# An antibody Fv against a CARD domain-containing protein

The target is a CARD domain-containing protein from the fish group Euacanthomorphacea, and the sequence used may be just one domain of it. The site is helical. It includes an acidic stretch (D75, E79, E82 and E83), nonpolar and aromatic residues (F12, I76, Y78, P86 and F87), and the lysines K93 and K94.

Target sequence: LSCSPGTLNKHFVDKHRTALIQRVSTVPSLLDELLVRGVIKQEGYNTVMAQATSQAMMRELYKGPLNACGSSGKDIFYEILEELEPFLISDLKKL

Starting Fv: VH: EVQLVESGGGLIQPGGSLRLSCVVSGFRFSLKNLSWIRQAPGKGLEWVSVIYANKQIQYADSVKGRFTISRDSSQNTLYLQMNSLRAEDTAVYYCARFAYLGEAWGQGTLVTVSS VL: DIQMTQSPSPLSASVGDRVTITCQASQDIFEFLNWYQQKPGKAPKLLIHDGYFQAAGVPSRFSGSGSGTDFTFTISSLQPEDIATYYCQQKYLKIMTFGGGTKVEIK

Predicted structure:
């Protein structure tokens, strides 16, 4: 998915990585959906769930499972975020 | 297969009330954003309301204060309670699931507001 | 609210013609725009999402382009089954809005 016109674009979830790490609060629900949708495997789920804070979970999610998934996995991640954090996503679209 | 089936439409007098239902199957109901969209006869599509997976709600200005969206997860059903109906509310009402990677629509249910 | 202005409406064309429909947003919506097809008596069907991307199962003759405020939907070679009304819809803001629609007819 291209997020803007032009030749070089990051995926929306990569462009907004810092904000998503800081502001996503529904991380367990997000991980459940990522597992069900096959974006992450059980080992990645367990590693992320073991982190002590939402911010640490999100950093671990980006560092491991999301770094390993392709564009289609990030599309699914965006879809889940839009469903679970619609006002956060709306705010980020404005940037 | 995702299915959305609306019901509850009919003929109603101006000022009356009607409740629409949308029974949903084929996906996890509680984790989806669900919307009502309407289309007046011979006219275009108009968004009416959305209820998000996190239970936040938005309404079009034209229906605020008169319509109430709600969901019952135990019955996989989305509702639209329509009060103080007006002639301009006459439309086919669709329930729909809008997601980044796809969408699903019901078949629509006709609401006619006429004396 | 973001106003979506669609043109032309209506549109008559022959089988095999290249058909172009435009949609203009009242403010920058980046690429957050969808295109829908609606046949009489049926619910709308998503064809193009986020300006450019074909939805699953959509024939290659349907395409979208543009960003910002000006968007274009193209049918490269009109087929008889493409008789329908086409709508653009912005998804940039939480409150969605649709264009007025373009009815495509065979002349």
């Amino acid at each position: 998915l291209s997020c803007s016109p032009g030749t070089l674009n990051k995926h929306f979830v990569d462009k907004h990585r810092t904000a998503l790490i800081q502001r996503v609060s529904t991380v367990p629900s997000l991980l459940d959906e990522l597992l069900v949708r096959g974006v992450i495997k059980q080992e990645g789920y367990n590693t992320v769930m073991a982190q002590a804070t939402s911010q640490a979970m999100m950093r671990e999610l980006y560092k491991g499972p999301l770094n390993a998934c392709g564009s289609s996995g990030k599309d699914i991640f965006y879809e889940i975020l839009e469903e679970l954090e619609p006002f956060l996503i709306s705010d980020l679209k404005k940037l | 297969e995702v299915q959305l089936v609306e019901s509850g439409g009919g003929l109603i007098q101006p000022g009356g009330s009607l409740r629409l239902s949308c029974v949903v199957s084929g996906f996890r109901f509680s984790l989806k954003n669900l919307s009502w969209i309407r289309q007046a006869p011979g006219k275009g599509l108009e968004w009416v309301s959305v209820i998000y997976a996190n239970k936040q709600i938005q309404y079009a200005d034209s229906v605020k204060g008169r319509f109430t969206i709600s969901r019952d997860s135990s019955q996989n059903t989305l509702y639209l309670q329509m009060n103080s109906l007006r002639a301009e509310d006459t439309a086919v009402y669709y329930c729909a699931r809008f997601a980044y990677l796809g969408e699903a629509w019901g078949q629509g249910t006709l609401v006619t507001v006429s004396s | 609210d973001i106003q979506m202005t669609q043109s032309p409406s209506p549109l008559s064309a022959s089988v095999g013609d290249r058909v172009t429909i435009t949609c203009q947003a009242s403010q920058d919506i980046f690429e957050f725009l969808n295109w829908y097809q609606q046949k009489p008596g049926k619910a709308p069907k998503l064809l193009i999402h986020d300006g450019y991307f074909q939805a699953a199962g959509v024939p290659s003759r349907f395409s979208g382009s543009g960003s910002g405020t000006d968007f274009t939907f193209t049918i490269s070679s009109l087929q008889p089954e493409d008789i329908a009304t086409y709508y653009c819809q912005q998804k940039y803001l939480k409150i969605m809005t649709f264009g007025g629609g373009t009815k495509v007819e065979i002349k």

Residues are numbered sequentially along each chain, not by an antibody numbering scheme. All structures and binding effects described here are computed, and none has been measured. Each variant is made from the best design so far, called the parent, and compared with it.

## CDR-H1 and CDR-H2

The variant combining heavy-chain N54S and light-chain Y92G gives a predicted loss of affinity. In the parent, heavy-chain N54 rests against target P86, and light-chain Y92 lies along target K93 and K94. Glycine removes a ring that can cover the hydrocarbon stems of lysines, and serine shortens the reach toward the proline. Either could matter, but the variant cannot be placed reliably on the target, so its contacts are unknown.

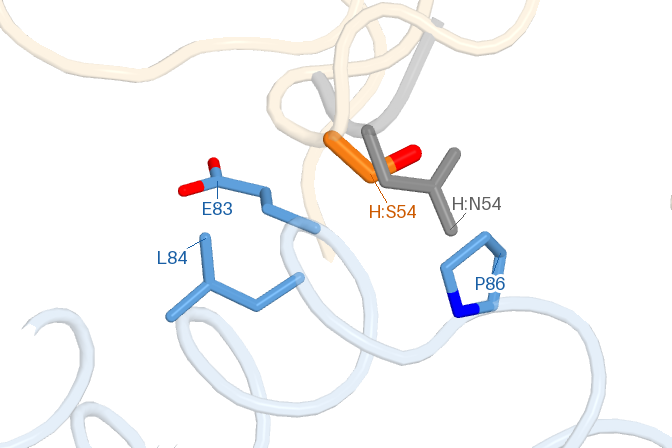
Heavy-chain N54S near target E83, L84 and P86, with the old side chain gray, the new one orange and target residues blue. Dashes in these pictures mark polar contacts in a single prediction; the text counts only contacts that most of the models share.

For binding to the target, heavy-chain Q56D is predicted to be harmful. The parent's glutamine leans on target F87. No dependable complex emerges for the variant, but aspartate is shorter and charged, which plausibly makes it a poorer neighbour for an aromatic ring.

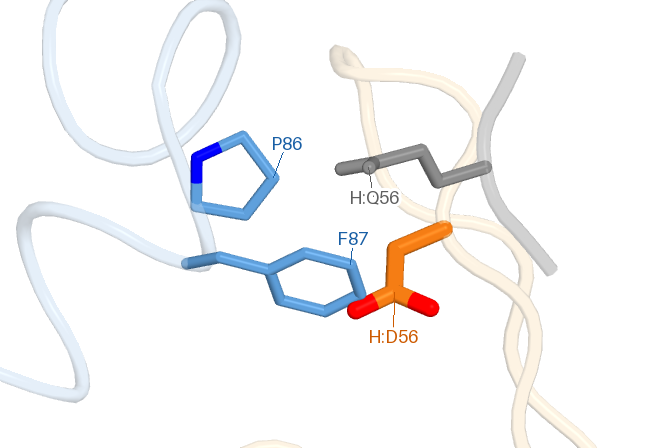
Heavy-chain Q56D near target P86 and F87, with the variant laid onto the parent's pose.

The mutant with heavy-chain N33D and N54S is expected to bind less avidly than the parent. Heavy-chain N33 touches target E83, so aspartate would put one negative charge beside another. Repulsion is a reasonable guess, although the binding geometry is uncertain and the serine may contribute too.

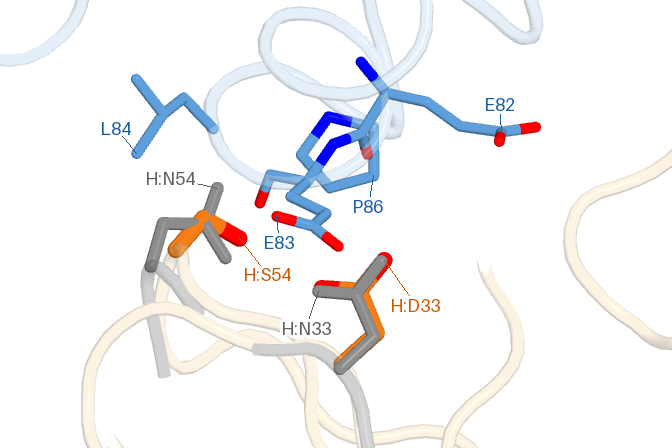
Heavy-chain N33D and N54S near target E82, E83, L84 and P86, superimposed on the parent's pose.

Pairing heavy-chain R28T with N33D also lowers predicted affinity. Threonine cannot make the salt bridge that heavy-chain R28 forms with target E33, and the aspartate again brings an acid toward target E83. The model settles on no clear arrangement. Both variants containing N33D fare worse, but neither tests it alone.

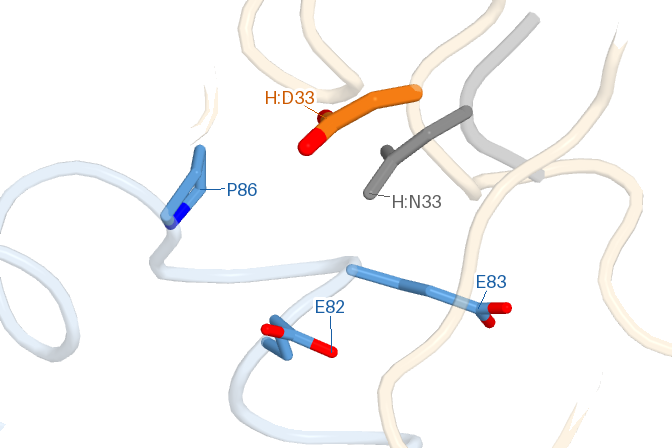
Heavy-chain N33D near target E82, E83 and P86, superimposed on the parent's pose.

On its own, heavy-chain N54D is harmful to modelled binding. Aspartate is about the size of the asparagine that meets target P86, so charge or altered hydrogen bonding is a likelier cause than bulk. Without a trustworthy structure this remains an inference, and the starting design is still the parent.

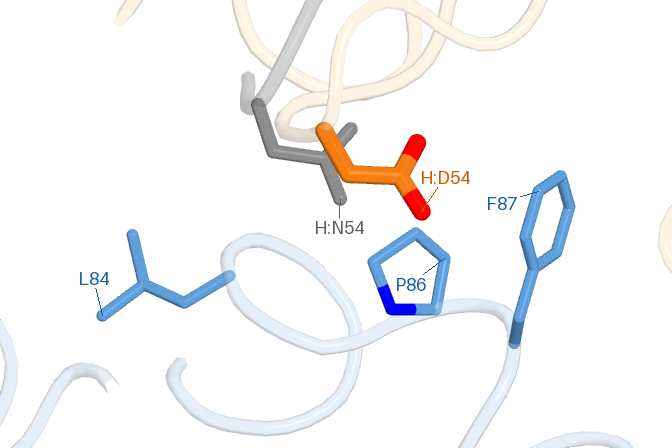
Heavy-chain N54D near target L84, P86 and F87, with the variant laid onto the parent's pose.

## CDR-L3 and CDR-L1

The light-chain K91R and K94L mutant is predicted to bind more avidly than the parent. At light-chain position 91, arginine keeps the backbone hydrogen bond to target K93 and adds a salt bridge to target E82. At light-chain position 94, lysine lay against target F87 and S90, and leucine holds these while also reaching target P86. Heavy-chain N54, meanwhile, loses its contact with that proline.

Arginine's longer reach and leucine's fit to a largely nonpolar patch could both help, and their shares cannot be separated. Both edits are carried forward in the new parent.

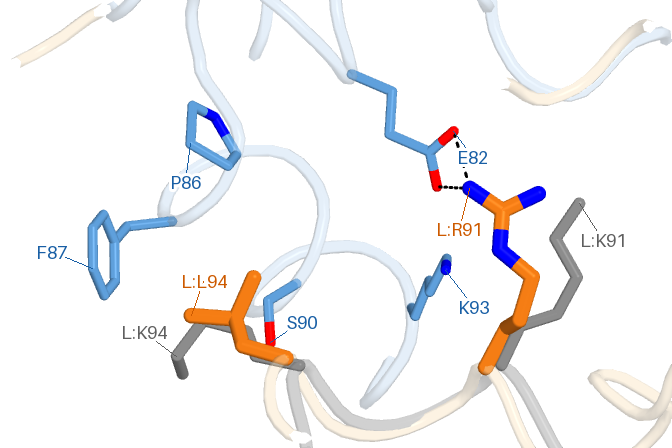
Light-chain K94L and K91R with target E82, P86, F87, S90 and K93.

Light-chain F32M together with L94G gives a large predicted loss of affinity. Methionine replaces the flat ring lying against target K93 with a flexible chain, while glycine removes the side chain covering target P86, F87 and S90. The variant has no well-defined placement, but reduced packing at either position could account for the result.

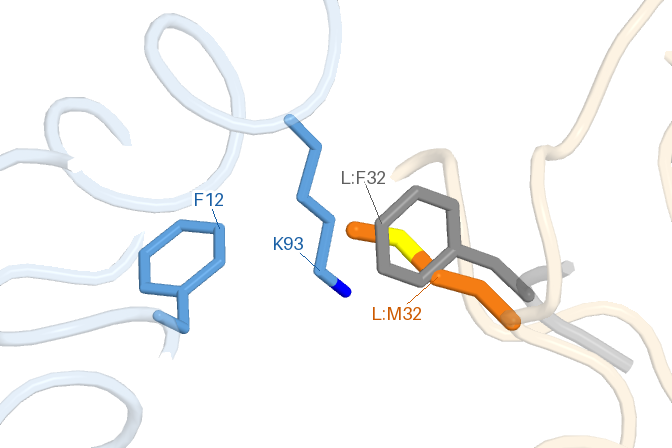
Light-chain F32M near target F12 and K93, superimposed on the parent's pose.

## CDR-H3 and the acidic stretch

For binding, heavy-chain R28N with A99H is predicted to be very harmful. Asparagine gives up the charge that pairs with target E33. Heavy-chain A99 sits against target E79, where a histidine ring may be too large for the space a methyl group occupies. The complex is too uncertain to confirm crowding or to single out either edit.

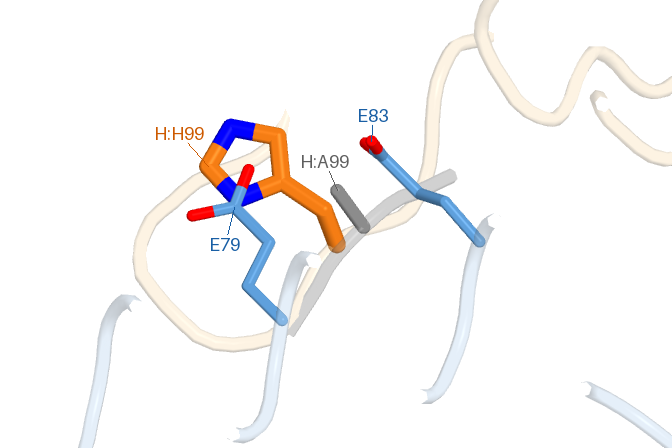
Heavy-chain A99H beside target E79 and E83.

The mutant carrying heavy-chain Y100N and light-chain Y92E is expected to bind far less avidly than the parent. Heavy-chain Y100 spreads across target D75, Y78 and E79, and light-chain Y92 covers target K93 and K94. Glutamate might seem a natural partner for lysines, but any such attraction does not rescue a variant lacking both rings. Its contacts cannot be modelled with confidence.

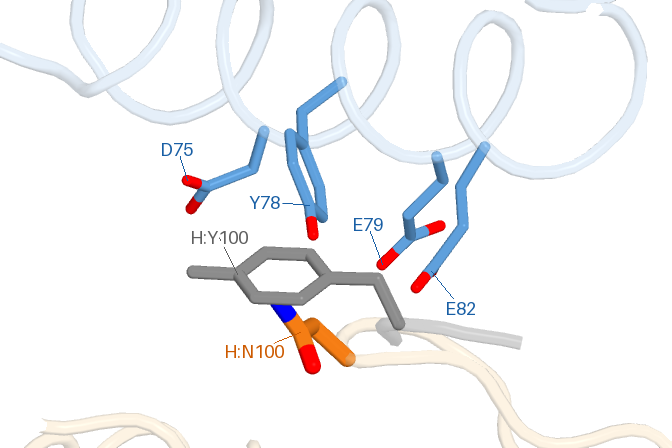
Heavy-chain Y100N with target D75, Y78, E79 and E82.

Heavy-chain K32N combined with L101N brings a steep fall in predicted affinity. In this parent, heavy-chain K32 only grazes target E33 and E83. Heavy-chain L101 is more closely engaged, nestling against target D75, I76 and E79 and making a backbone hydrogen bond to E79. A polar amide in place of that leucine is therefore the stronger suspect, although the edits come together and yield no reliable structure.

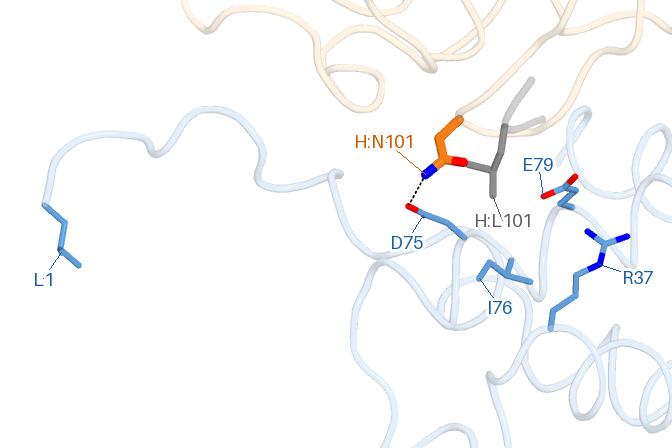
Heavy-chain L101N with target L1, R37, D75, I76 and E79.

## Positions 93 and 94 of CDR-L3

Light-chain L93Q is inconsequential for predicted binding. The leucine just brushes target K94, and the glutamine makes no persistent contact. Elsewhere, light-chain F53 comes to rest on target S2. A side chain so lightly involved can apparently turn polar at little cost, but the edit offers no advantage and is not kept.

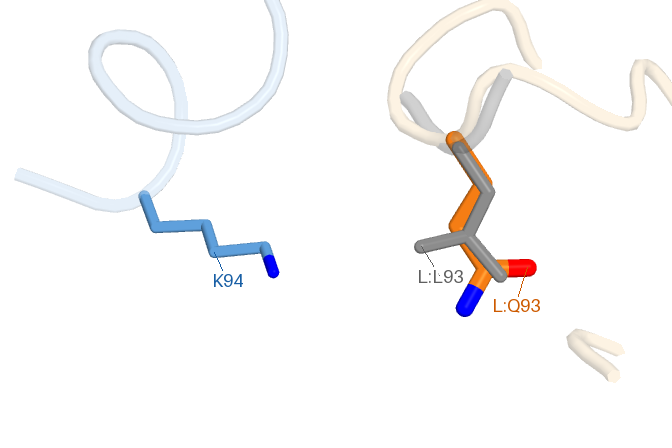
Light-chain L93Q near target K94.

The light-chain L94F mutant is expected to bind less avidly than the parent. Phenylalanine still meets target F87 and S90 but loses the leucine's contact with target P86. A compact, branched side chain seems to fit this patch better than a rigid ring, so more hydrophobic bulk is not automatically useful.

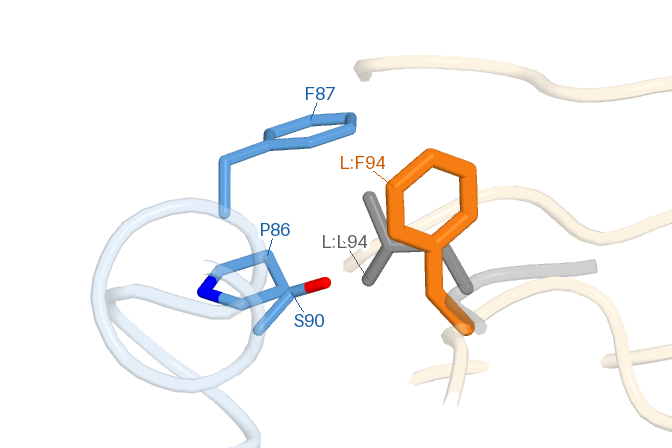
Light-chain L94F against target P86, F87 and S90.

## CDR-H3 and the surrounding loops

The variant with heavy-chain R28S and L101F shows a large predicted loss of affinity. Serine forfeits the salt bridge to target E33, and phenylalanine may be too bulky for the leucine's place against target D75, I76 and E79. No convincing binding mode is found. Both replacements of heavy-chain L101 fare poorly, as do all those of heavy-chain R28, but each comes with a second edit.

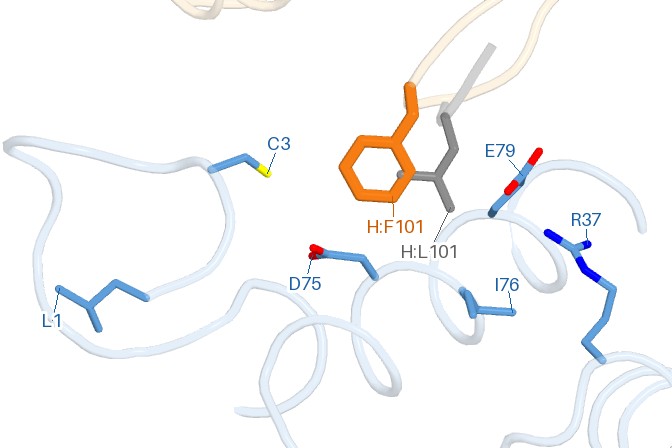
Heavy-chain L101F with target L1, C3, R37, D75, I76 and E79.

For binding to the target, light-chain F32W with F53K is predicted to be beneficial. Light-chain F32 packs against target K93, and the larger tryptophan keeps that contact while extending to target F12 and Y78. At light-chain position 53, a glancing contact with target P5 gives way to an equally faint one with target D75.

The wider aromatic packing is the more evident explanation, though the lysine's charge may also suit the acidic surface and neither edit is isolated. Both pass into the new parent.

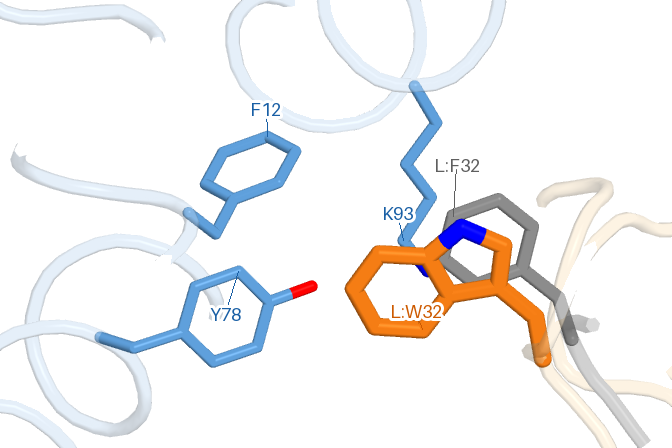
Light-chain F32W with target F12, Y78 and K93.

The heavy-chain E103D mutant is predicted to bind more avidly than the parent. Neither glutamate nor aspartate makes lasting contact with the target, so direct contacts do not explain the gain. Heavy-chain N33 does acquire a hydrogen bond to the backbone of target E83, which suggests that the shorter side chain may let the loops settle differently. This variant becomes the parent.

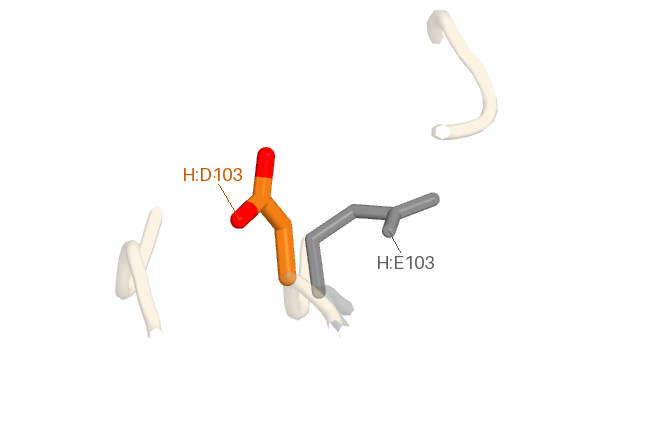
Heavy-chain E103D, with no target residue close enough to be drawn.

Heavy-chain Y100N, now alone, gives a large predicted loss of affinity. Where tyrosine covers target D75, Y78 and E79, asparagine keeps only a faint touch on Y78. Other interactions go too: the salt bridge from heavy-chain R97 to target E83, the hydrogen bond from heavy-chain N33 to that residue's backbone, and the backbone hydrogen bond from heavy-chain L101 to target E79. Heavy-chain K32 now lies against target E83 and close to the like charge of target R37.

The tyrosine thus appears to hold its neighbours in position as well as supplying its own packing. Its removal may also explain much of the earlier loss seen with light-chain Y92E. The edit is not kept.

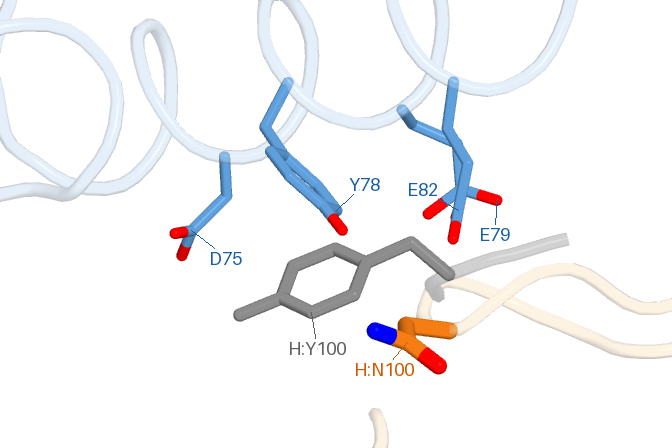
Heavy-chain Y100N alone, with target D75, Y78, E79 and E82.

## The resulting interface

The best design carries heavy-chain E103D and light-chain F32W, F53K, K91R and K94L. It is predicted to bind far better than the starting Fv, and its interface is modelled with confidence.

Final Fv: VH: EVQLVESGGGLIQPGGSLRLSCVVSGFRFSLKNLSWIRQAPGKGLEWVSVIYANKQIQYADSVKGRFTISRDSSQNTLYLQMNSLRAEDTAVYYCARFAYLGDAWGQGTLVTVSS VL: DIQMTQSPSPLSASVGDRVTITCQASQDIFEWLNWYQQKPGKAPKLLIHDGYKQAAGVPSRFSGSGSGTDFTFTISSLQPEDIATYYCQQRYLLIMTFGGGTKVEIK

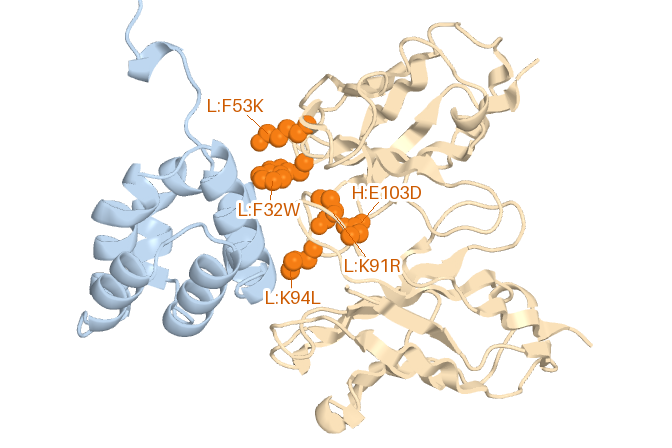
The whole final complex, with the target pale blue, the binder pale orange and the side chains that differ from the start as orange spheres.

## What this target wants from a binder

The predictions favor a CDR-H3 that fits closely against the acidic stretch. The clearest requirement is the ring of heavy-chain Y100 over target D75, Y78 and E79. Less direct evidence supports a small residue at heavy-chain 99 and leucine at heavy-chain 101. Target E83 is met by the positive charge of heavy-chain R97 and the neutral amide of heavy-chain N33. Behind these contacts, aspartate is preferred to glutamate at heavy-chain 103.

Around target F12, Y78, K93 and K94, the models favor broad aromatic side chains, namely light-chain W32 and Y92. The patch at target P86, F87 and S90 suits leucine at light-chain 94, supported by heavy-chain Y52 and Q56. Light-chain R91 keeps its backbone hydrogen bond to target K93. Its salt bridge to target E82, like that from heavy-chain R28 to target E33, is not evident in the final model, so neither is an established requirement. Light-chain 93 tolerates glutamine as well as leucine.

The predictions argue against acids at heavy-chain 54 and 56, and probably at heavy-chain 33. They also disfavor phenylalanine at light-chain 94 and, above all, trading the ring at heavy-chain 100 for a small polar side chain.